The surface covered by this nanobody, on a DDT domain-containing protein from Planctomycetota, combined the exposed face of a helix, the long loop following it and a second loop further along the chain. It offered hydrophobic patches among many charged side chains.

Target sequence: MSSEPSIYEIAQQTRYPVDAFIFIQRGLDFTVRRIHGDVPKDLDPEDDSTNRHVSGQELCEGLREFAISQYGLMARTVLRRFKIYATEDFGHLVFAMVDAGAMRKTEEDSIADFVDVYDFSDAFGSELQLSQ

Starting nanobody: QVQLVEYGGGSVQAGGYLRLSCVASGSILFSPTMGWYRQAPGKERELVASISFFGGTNYADSVKGRFTISRDNAKNTVYLQMNSLKPEDTAVYYCAALAPGLSFQDYWGQGTQVTVSS

Predicted structure:
């Protein structure tokens, strides 16, 4: 029970820096709040938590918004520093945490949900052009 | 595998104050969003206040300006400071932990009674 790995131990087993995992954790919290609100108003202890599900595609969209909110024009550059070049990298970070027992998923969740959700040049470049 | 225990409930006169605490034990890899819910007799359980891992807070309109939620991550403890208490604040107060993920895991305490007399 108390033998679950820390975020630092999880990162050591991957090519990603700890800061990438912290970014995912913060972005997941942001995405959950956007989709389901800050906290459910009517939580029932006997209710199934699958009603508060976030798909891989939804998380990718939320991470785009979160990155822009945190880093603005520098979002793509910061993500590159985290070794994140495509939406599939978000999937690798998420599933590293799932595989370590640090995060839960439904049976329908797959790393494939993170593949090619959007192109980073479109996601971050087109907003830069608009803001200029 | 996570247990939450509430402390600090009791009886107080209107205008008084109480401070609730919620101590989390067990394995918590990520600091979850923590919240306080309350349920008065014959009413539905309602959110009172929540606090995220990064310190963001949210309050029900009925308690805003009177209640303050805070957390001590080193002690795995969440606090609810309740000032200017009113009889309508009388309820059982529950601590909740909402562990984030693609699918959430919710944890609940057994509750602590708060009674505010006129």
């Amino acid at each position: 029970m108390s033998s679950e790995p820390s975020i630092y131990e999880i990162a050591q087993q991957t090519r990603y820096p700890v800061d990438a995992f912290i970014f995912i954790q913060r972005g997941l919290d942001f995405t959950v709040r956007r989709i389901h609100g800050d906290v459910p108003k009517d939580l029932d202890p006997e209710d199934d938590s699958t009603n508060r599900h976030v798909s891989g595609q939804e998380l990718c969209e939320g991470l785009r918004e979160f990155a822009i909110s945190q880093y603005g024009l520098m979002a793509r550059t910061v993500l590159r520093r985290f070794k994140i070049y495509a939406t599939e990298d978000f999937g690798h970070l998420v599933f590293a945490m799932v595989d370590a027992g640090a995060m839960r998923k439904t049976e329908e969740d797959s790393i494939a949900d993170f593949v090619d959700v959007y192109d980073f040049s479109d996601a971050f470049g087109s907003e830069l052009q608009l803001s200029q | 595998q996570v247990q939450l225990v509430e402390y600090g409930g009791g009886s107080v006169q209107a205008g008084g104050y109480l401070r609730l605490s919620c101590v989390a034990s067990g394995s918590i890899l990520f600091s979850p969003t923590m919240g306080w819910y309350r349920q008065a007799p014959g009413k539905e359980r309602e959110l009172v206040a929540s606090i995220s891992f990064f310190g963001g807070t949210n309050y029900a309109d009925s308690v805003k300006g009177r209640f303050t939620i805070s957390r001590d991550n080193a002690k795995n403890t969440v606090y609810l400071q309740m000032n200017s208490l009113k009889p309508e604040d009388t309820a059982v107060y529950y601590c909740a932990a909402l562990a984030p993920g693609l699918s959430f895991q919710d944890y609940w305490g057994q509750g602590t009674q708060v009674t505010v007399s006129s």

All structures and outcomes described here were computed, with designs judged at their predicted interfaces, and none was measured. Numbering runs sequentially along each chain, without an antibody scheme. Every edit was to the binder, and each step was compared with the current lead, initially the starting nanobody.

## Step 1: Position 104

Phe104→Ile, in CDR3, left predicted affinity about the same. Both side chains packed against the target's Val32 and Arg52, while a backbone hydrogen bond moved from target Ser49 to Arg52. An aromatic ring seemed dispensable here, but the edit was not kept.

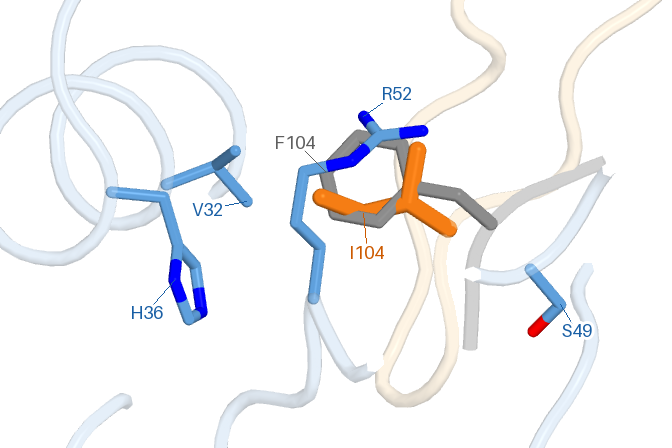
Phe104→Ile near target Val32, His36, Ser49 and Arg52, with the old side chain gray, the new one orange and target residues blue. In every panel, a dashed line is a polar contact in that particular model; a bond that most other predictions lack is treated as absent in the text.

## Step 2: Position 106

With Asp106→Val, also in CDR3, the design ranked about level and the lead stayed. Valine gave up a salt bridge to target Arg52 and leaned on target Leu43 instead, while the binder's Phe30, Phe104 and Trp108 lost some packing. The new hydrophobic contact may have offset those losses.

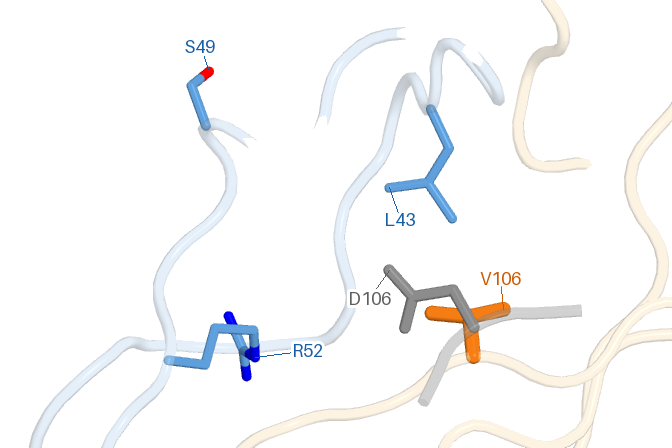
Asp106→Val with target Leu43, Ser49 and Arg52.

## Step 3: Position 58

Asn58→Asp in CDR2 made no real difference to the modelled interaction and was dropped. The asparagine had only grazed target Asp38. Aspartate put a like charge beside it, apparently too peripheral to cost much.

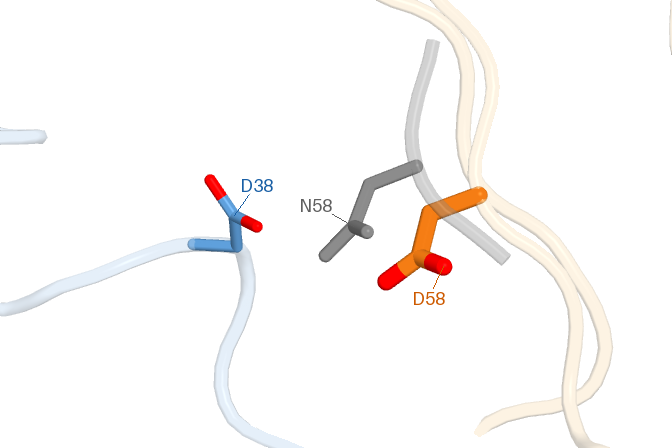
Asn58→Asp beside target Asp38.

## Step 4: Position 102

Leu102→Ile, in the middle of CDR3, sharply decreased predicted affinity. Leucine had packed against the target's Val94, Lys105 and Asp109, its backbone hydrogen-bonding to those of target Val54 and Arg104. The variant could not be placed reliably. Isoleucine is just as hydrophobic but branches nearer the backbone, so shape probably mattered.

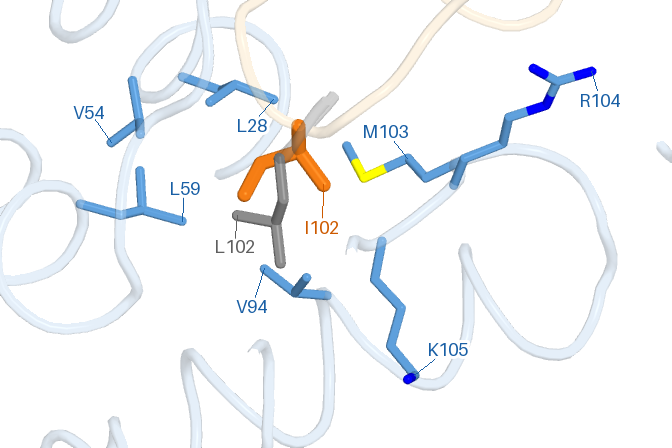
Leu102→Ile among target residues including Val54, Leu59, Val94 and Arg104.

## Step 5: Position 103

The neighboring edit, Ser103→Gly, was computed to be highly unfavorable. Serine had rested on target Lys105 and made a main-chain hydrogen bond with target Arg104; glycine gave no dependable binding mode. Glycine can make the same bond, so lost packing or a floppier loop is the likelier cause.

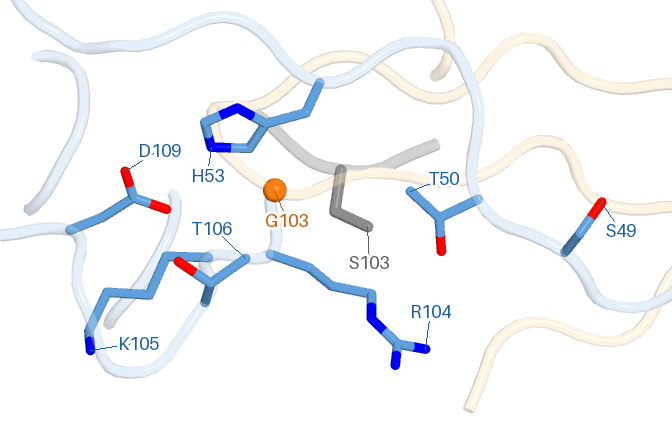
Ser103→Gly near target His53, Arg104, Lys105 and Thr106.

## Step 6: Position 102

Leu102→Gln ranked far lower than the current lead. No trustworthy complex emerged to replace leucine's packing and backbone bonds. A polar amide would plausibly suit the site by target Val94 poorly, and together with step 4 this suggested a need for both leucine's shape and its hydrophobicity.

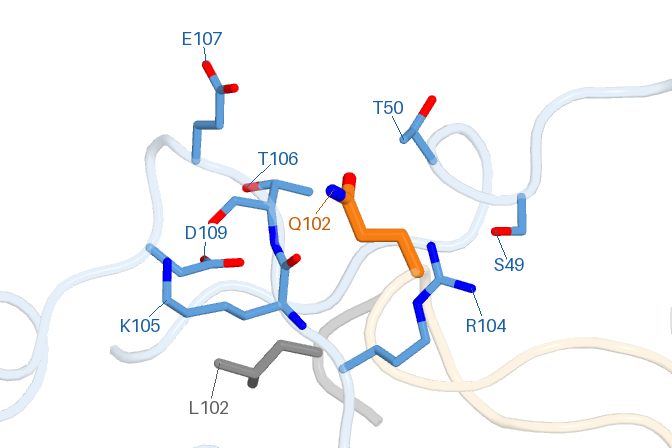
Leu102→Gln, laid onto the earlier design's pose, near target Arg104, Lys105 and Asp109.

## Step 7: Positions 31, 56 and 104

Ser31→Gln in CDR1, Gly56→Tyr in CDR2 and Phe104→Ile together left the ranking essentially unchanged. Gln31 hydrogen-bonded to target Gln25, which serine had only brushed. Tyr56 just reached target Arg26, where glycine had no steady partner, and Ile104 held the packing on target Val32 and Arg52. The binder's Phe30 and Arg45 lost contacts, perhaps cancelling any gain, and none of the edits was retained.

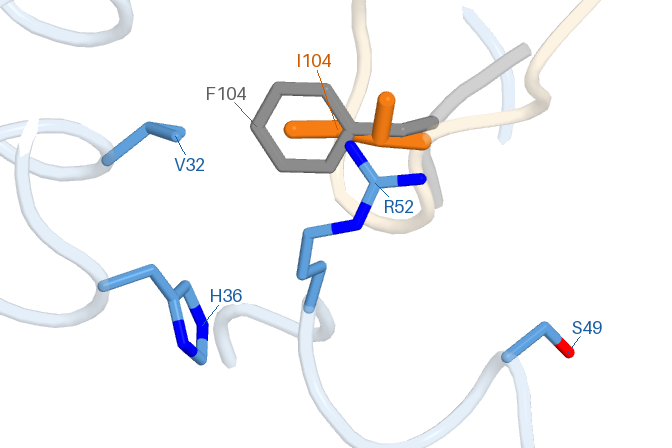
Phe104→Ile with target Val32, His36, Ser49 and Arg52.

## Step 8: Position 53

Predicted affinity was lower with Phe53→Gln in CDR2. The phenylalanine had no persistent target contact, yet the variant's placement became uncertain. The contacts did not explain this, though the ring may have supported the binder's own loops.

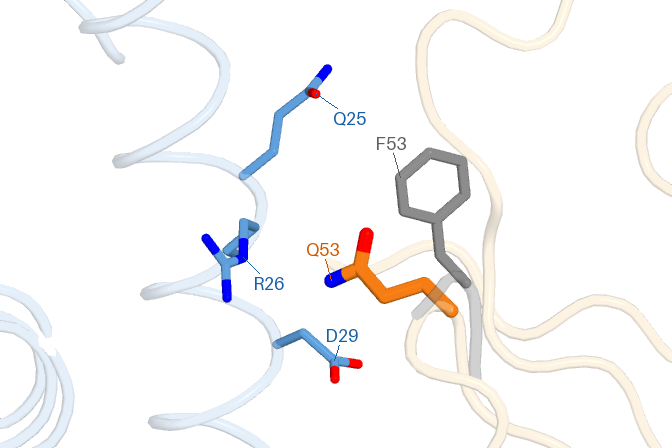
Phe53→Gln near target Gln25, Arg26 and Asp29.

## Step 9: Position 98

Leu98→Ile, at the base of CDR3, strengthened the modelled interaction and became the current lead. Leucine had packed on target Val39; isoleucine also reached target Leu43, apparently fitting this hydrophobic stretch of loop better. Binder Phe54 gained contact with target Asp29 and binder Phe104 with target His36, while binder Ser50 left Val39.

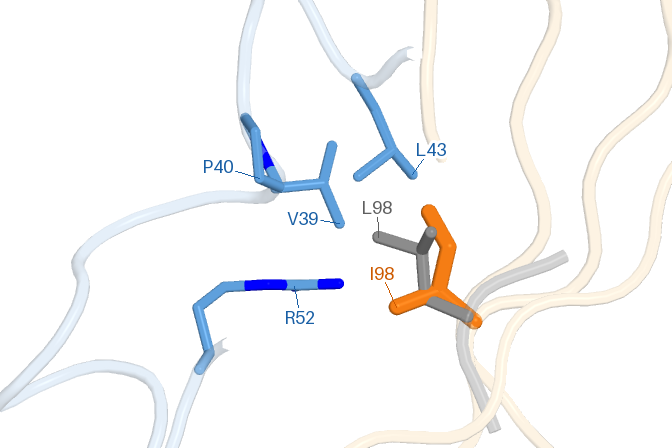
Leu98→Ile with target Val39, Pro40, Leu43 and Arg52.

## Step 10: Position 31

Ser31→Leu made the modelled interaction much weaker. Serine had made only glancing contact with target Gln25, and leucine left the complex without a credible pose. Since glutamine had been tolerated within step 7, hydrophobicity or branching seemed a likelier problem than size alone.

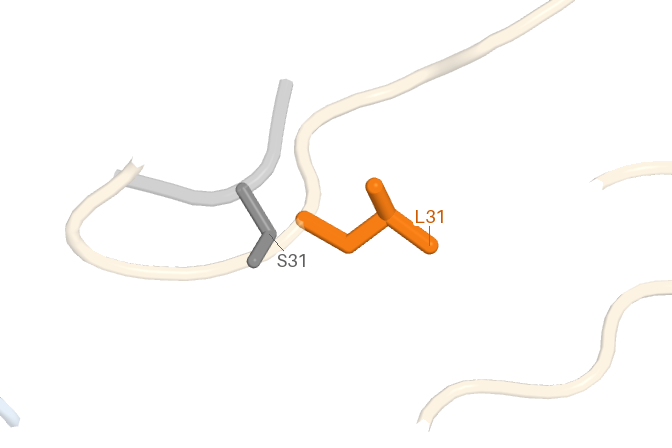
Ser31→Leu, with no target residue close enough to be drawn.

## Step 11: Positions 28, 56 and 100

The combination of Ile28→Asn in CDR1, Gly56→Arg and Pro100→Leu in CDR3 ranked lower and was discarded. Positions 28 and 56 had lacked steady contacts; now Asn28 skimmed target Glu4 and Gly101, and Arg56 lay against the like-charged target Arg33. Leu100 extended proline's contact with target Leu28 to Gln25 and Asp29. The binder's Phe30, Leu47 and Phe54 lost packing, although Ser50 regained some. Charge repulsion may have contributed, but no single edit could be blamed.

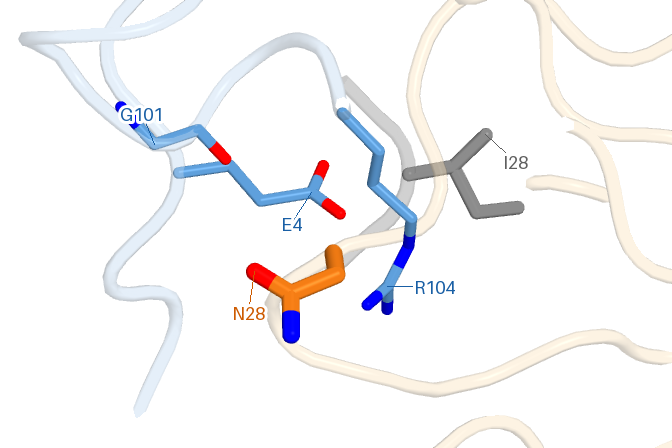
Ile28→Asn, with the old binder laid onto the new pose, near target Glu4, Gly101 and Arg104.

## Step 12: Position 100

Pro100→Leu on its own was computed to be roughly neutral, so the lead stood. Leucine covered more of the target helix than proline, adding Asp29 and Val32 to Leu28. Gains at the binder's Ser50 and Phe104 came with losses at Leu102 and Ser103, suggesting that packing had mostly been redistributed.

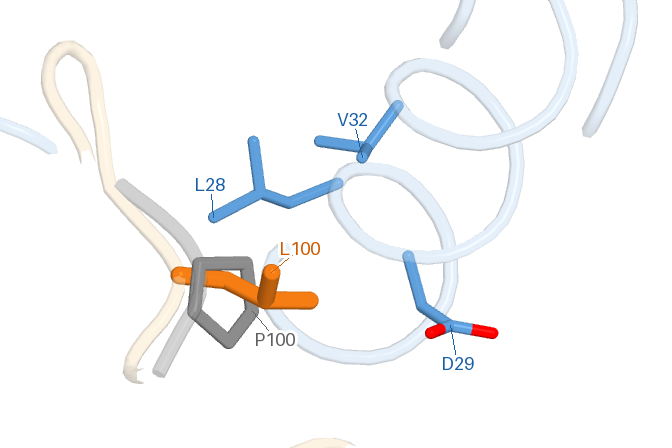
Pro100→Leu against target Leu28, Asp29 and Val32.

## Step 13: Positions 28, 56 and 104

With Ile28→Asn, Gly56→Arg and Phe104→Ile, predicted affinity increased, and all three were carried forward. Binder Asn28 and Leu29 gained backbone hydrogen bonds to target Glu4. Arg56 again lay against target Arg33, but now formed a salt bridge with target Asp29, which may have eased the repulsion. Ile104 kept the contacts with target Val32 and Arg52 while releasing His36, and binder Leu102 lost target Phe95. The gain could be credited only to the set.

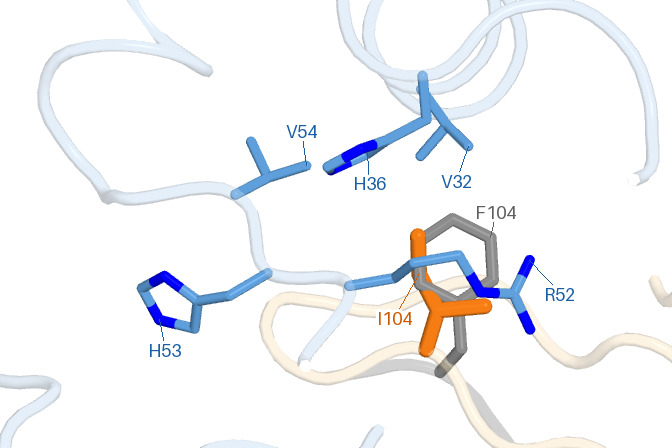
Phe104→Ile with target Val32, His36, Arg52, His53 and Val54.

## Step 14: Position 101

Gly101→Asn in CDR3 lowered predicted affinity steeply. The glycine had lightly touched the target's Leu28, Val54, Met103 and Arg104, and no convincing complex formed with asparagine. There was probably little room for a side chain, or the turn needed glycine's backbone freedom.

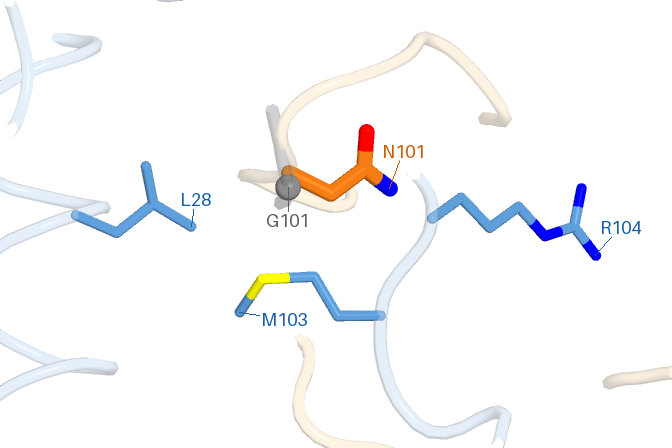
Gly101→Asn near target Leu28, Met103 and Arg104.

## Step 15: Position 103

Ser103→Val ranked alongside the current lead without replacing it. Valine preserved the backbone bond to target Arg104 and the packing on Arg104 and Lys105, and added Thr106. Binder Ile104 reached target His53, while CDR1 lost contacts with target Glu4. Given the glycine result, having a side chain here seemed to matter more than having a hydroxyl.

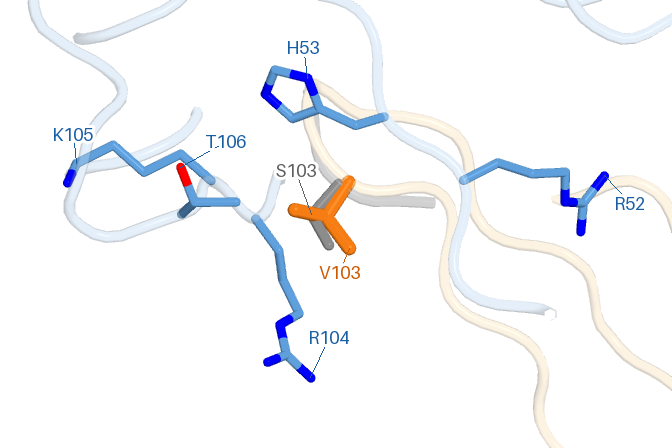
Ser103→Val beside target Arg104, Lys105 and Thr106.

## Step 16: Position 100

This time Pro100→Leu greatly increased predicted affinity and became the current lead. As in step 12, leucine added target Asp29 and Val32 to proline's contact with Leu28. Binder Asn28 gained a backbone bond with target Gly101 and binder Phe53 packed on target Gln25, while Ser27 and Leu29 of the binder released target Glu4.

Leucine's own contacts thus did not explain the different outcome. This design differed from the lower-ranked one in step 11 only by Phe104→Ile, so that edit mattered in this background. Binder positions 100 and 104 both met target Val32, and the smaller isoleucine may have let leucine settle better.

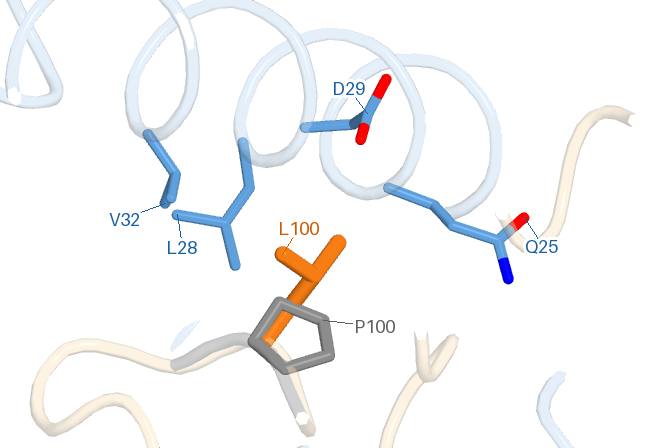
Pro100→Leu with target Gln25, Leu28, Asp29 and Val32.

## Step 17: Position 106

Asp106→Val weakened the modelled interaction and was not kept. Unlike in step 2, the aspartate already packed on target Leu43, so valine sacrificed the salt bridge to target Arg52 with nothing new in return, a plausible reason for the decline. The binder's Asn28 also lost its bond to target Gly101, and its Ser31 and Phe53 came off target Gln25.

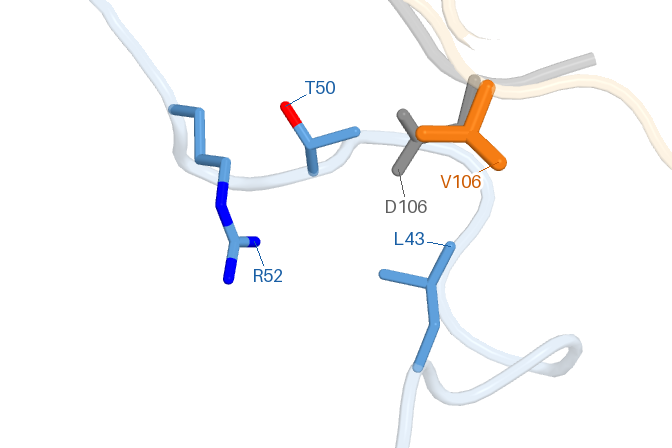
Asp106→Val near target Leu43, Thr50 and Arg52.

## The resulting design

The best design came from step 16 and carried Ile28→Asn, Gly56→Arg, Leu98→Ile, Pro100→Leu and Phe104→Ile. It ranked far higher than the start, with a confidently predicted interface.

Final nanobody: QVQLVEYGGGSVQAGGYLRLSCVASGSNLFSPTMGWYRQAPGKERELVASISFFGRTNYADSVKGRFTISRDNAKNTVYLQMNSLKPEDTAVYYCAAIALGLSIQDYWGQGTQVTVSS

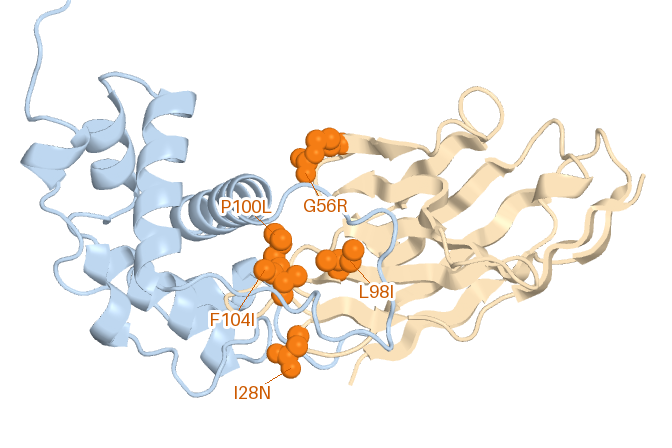
The whole final complex, with the target pale blue, the binder pale orange and side chains that differ from the start as orange spheres.

The predictions favor a binder built around CDR3, with glycine at 101, leucine at 102 and a small side chain such as serine or valine at 103, so that its backbone pairs with the target's Val54 and Arg104. They favor aliphatic packing on either side: Ile98 on the target's Val39 and Leu43, and Leu100 together with Ile104 over target Val32. Binder Phe30 and Phe54 covered the helix around target Gln25, while framework Tyr37, Leu47 and Trp108 held the long loop.

Around that core, the models favor Asp106 opposite target Arg52 and, as part of a combination, Asn28 near target Glu4 and Arg56 paired with target Asp29. In the binder, they argue against isoleucine or glutamine at 102, glycine at 103, asparagine at 101, leucine at 31 and glutamine at 53, and against trading the Asp106 salt bridge for packing that is already there.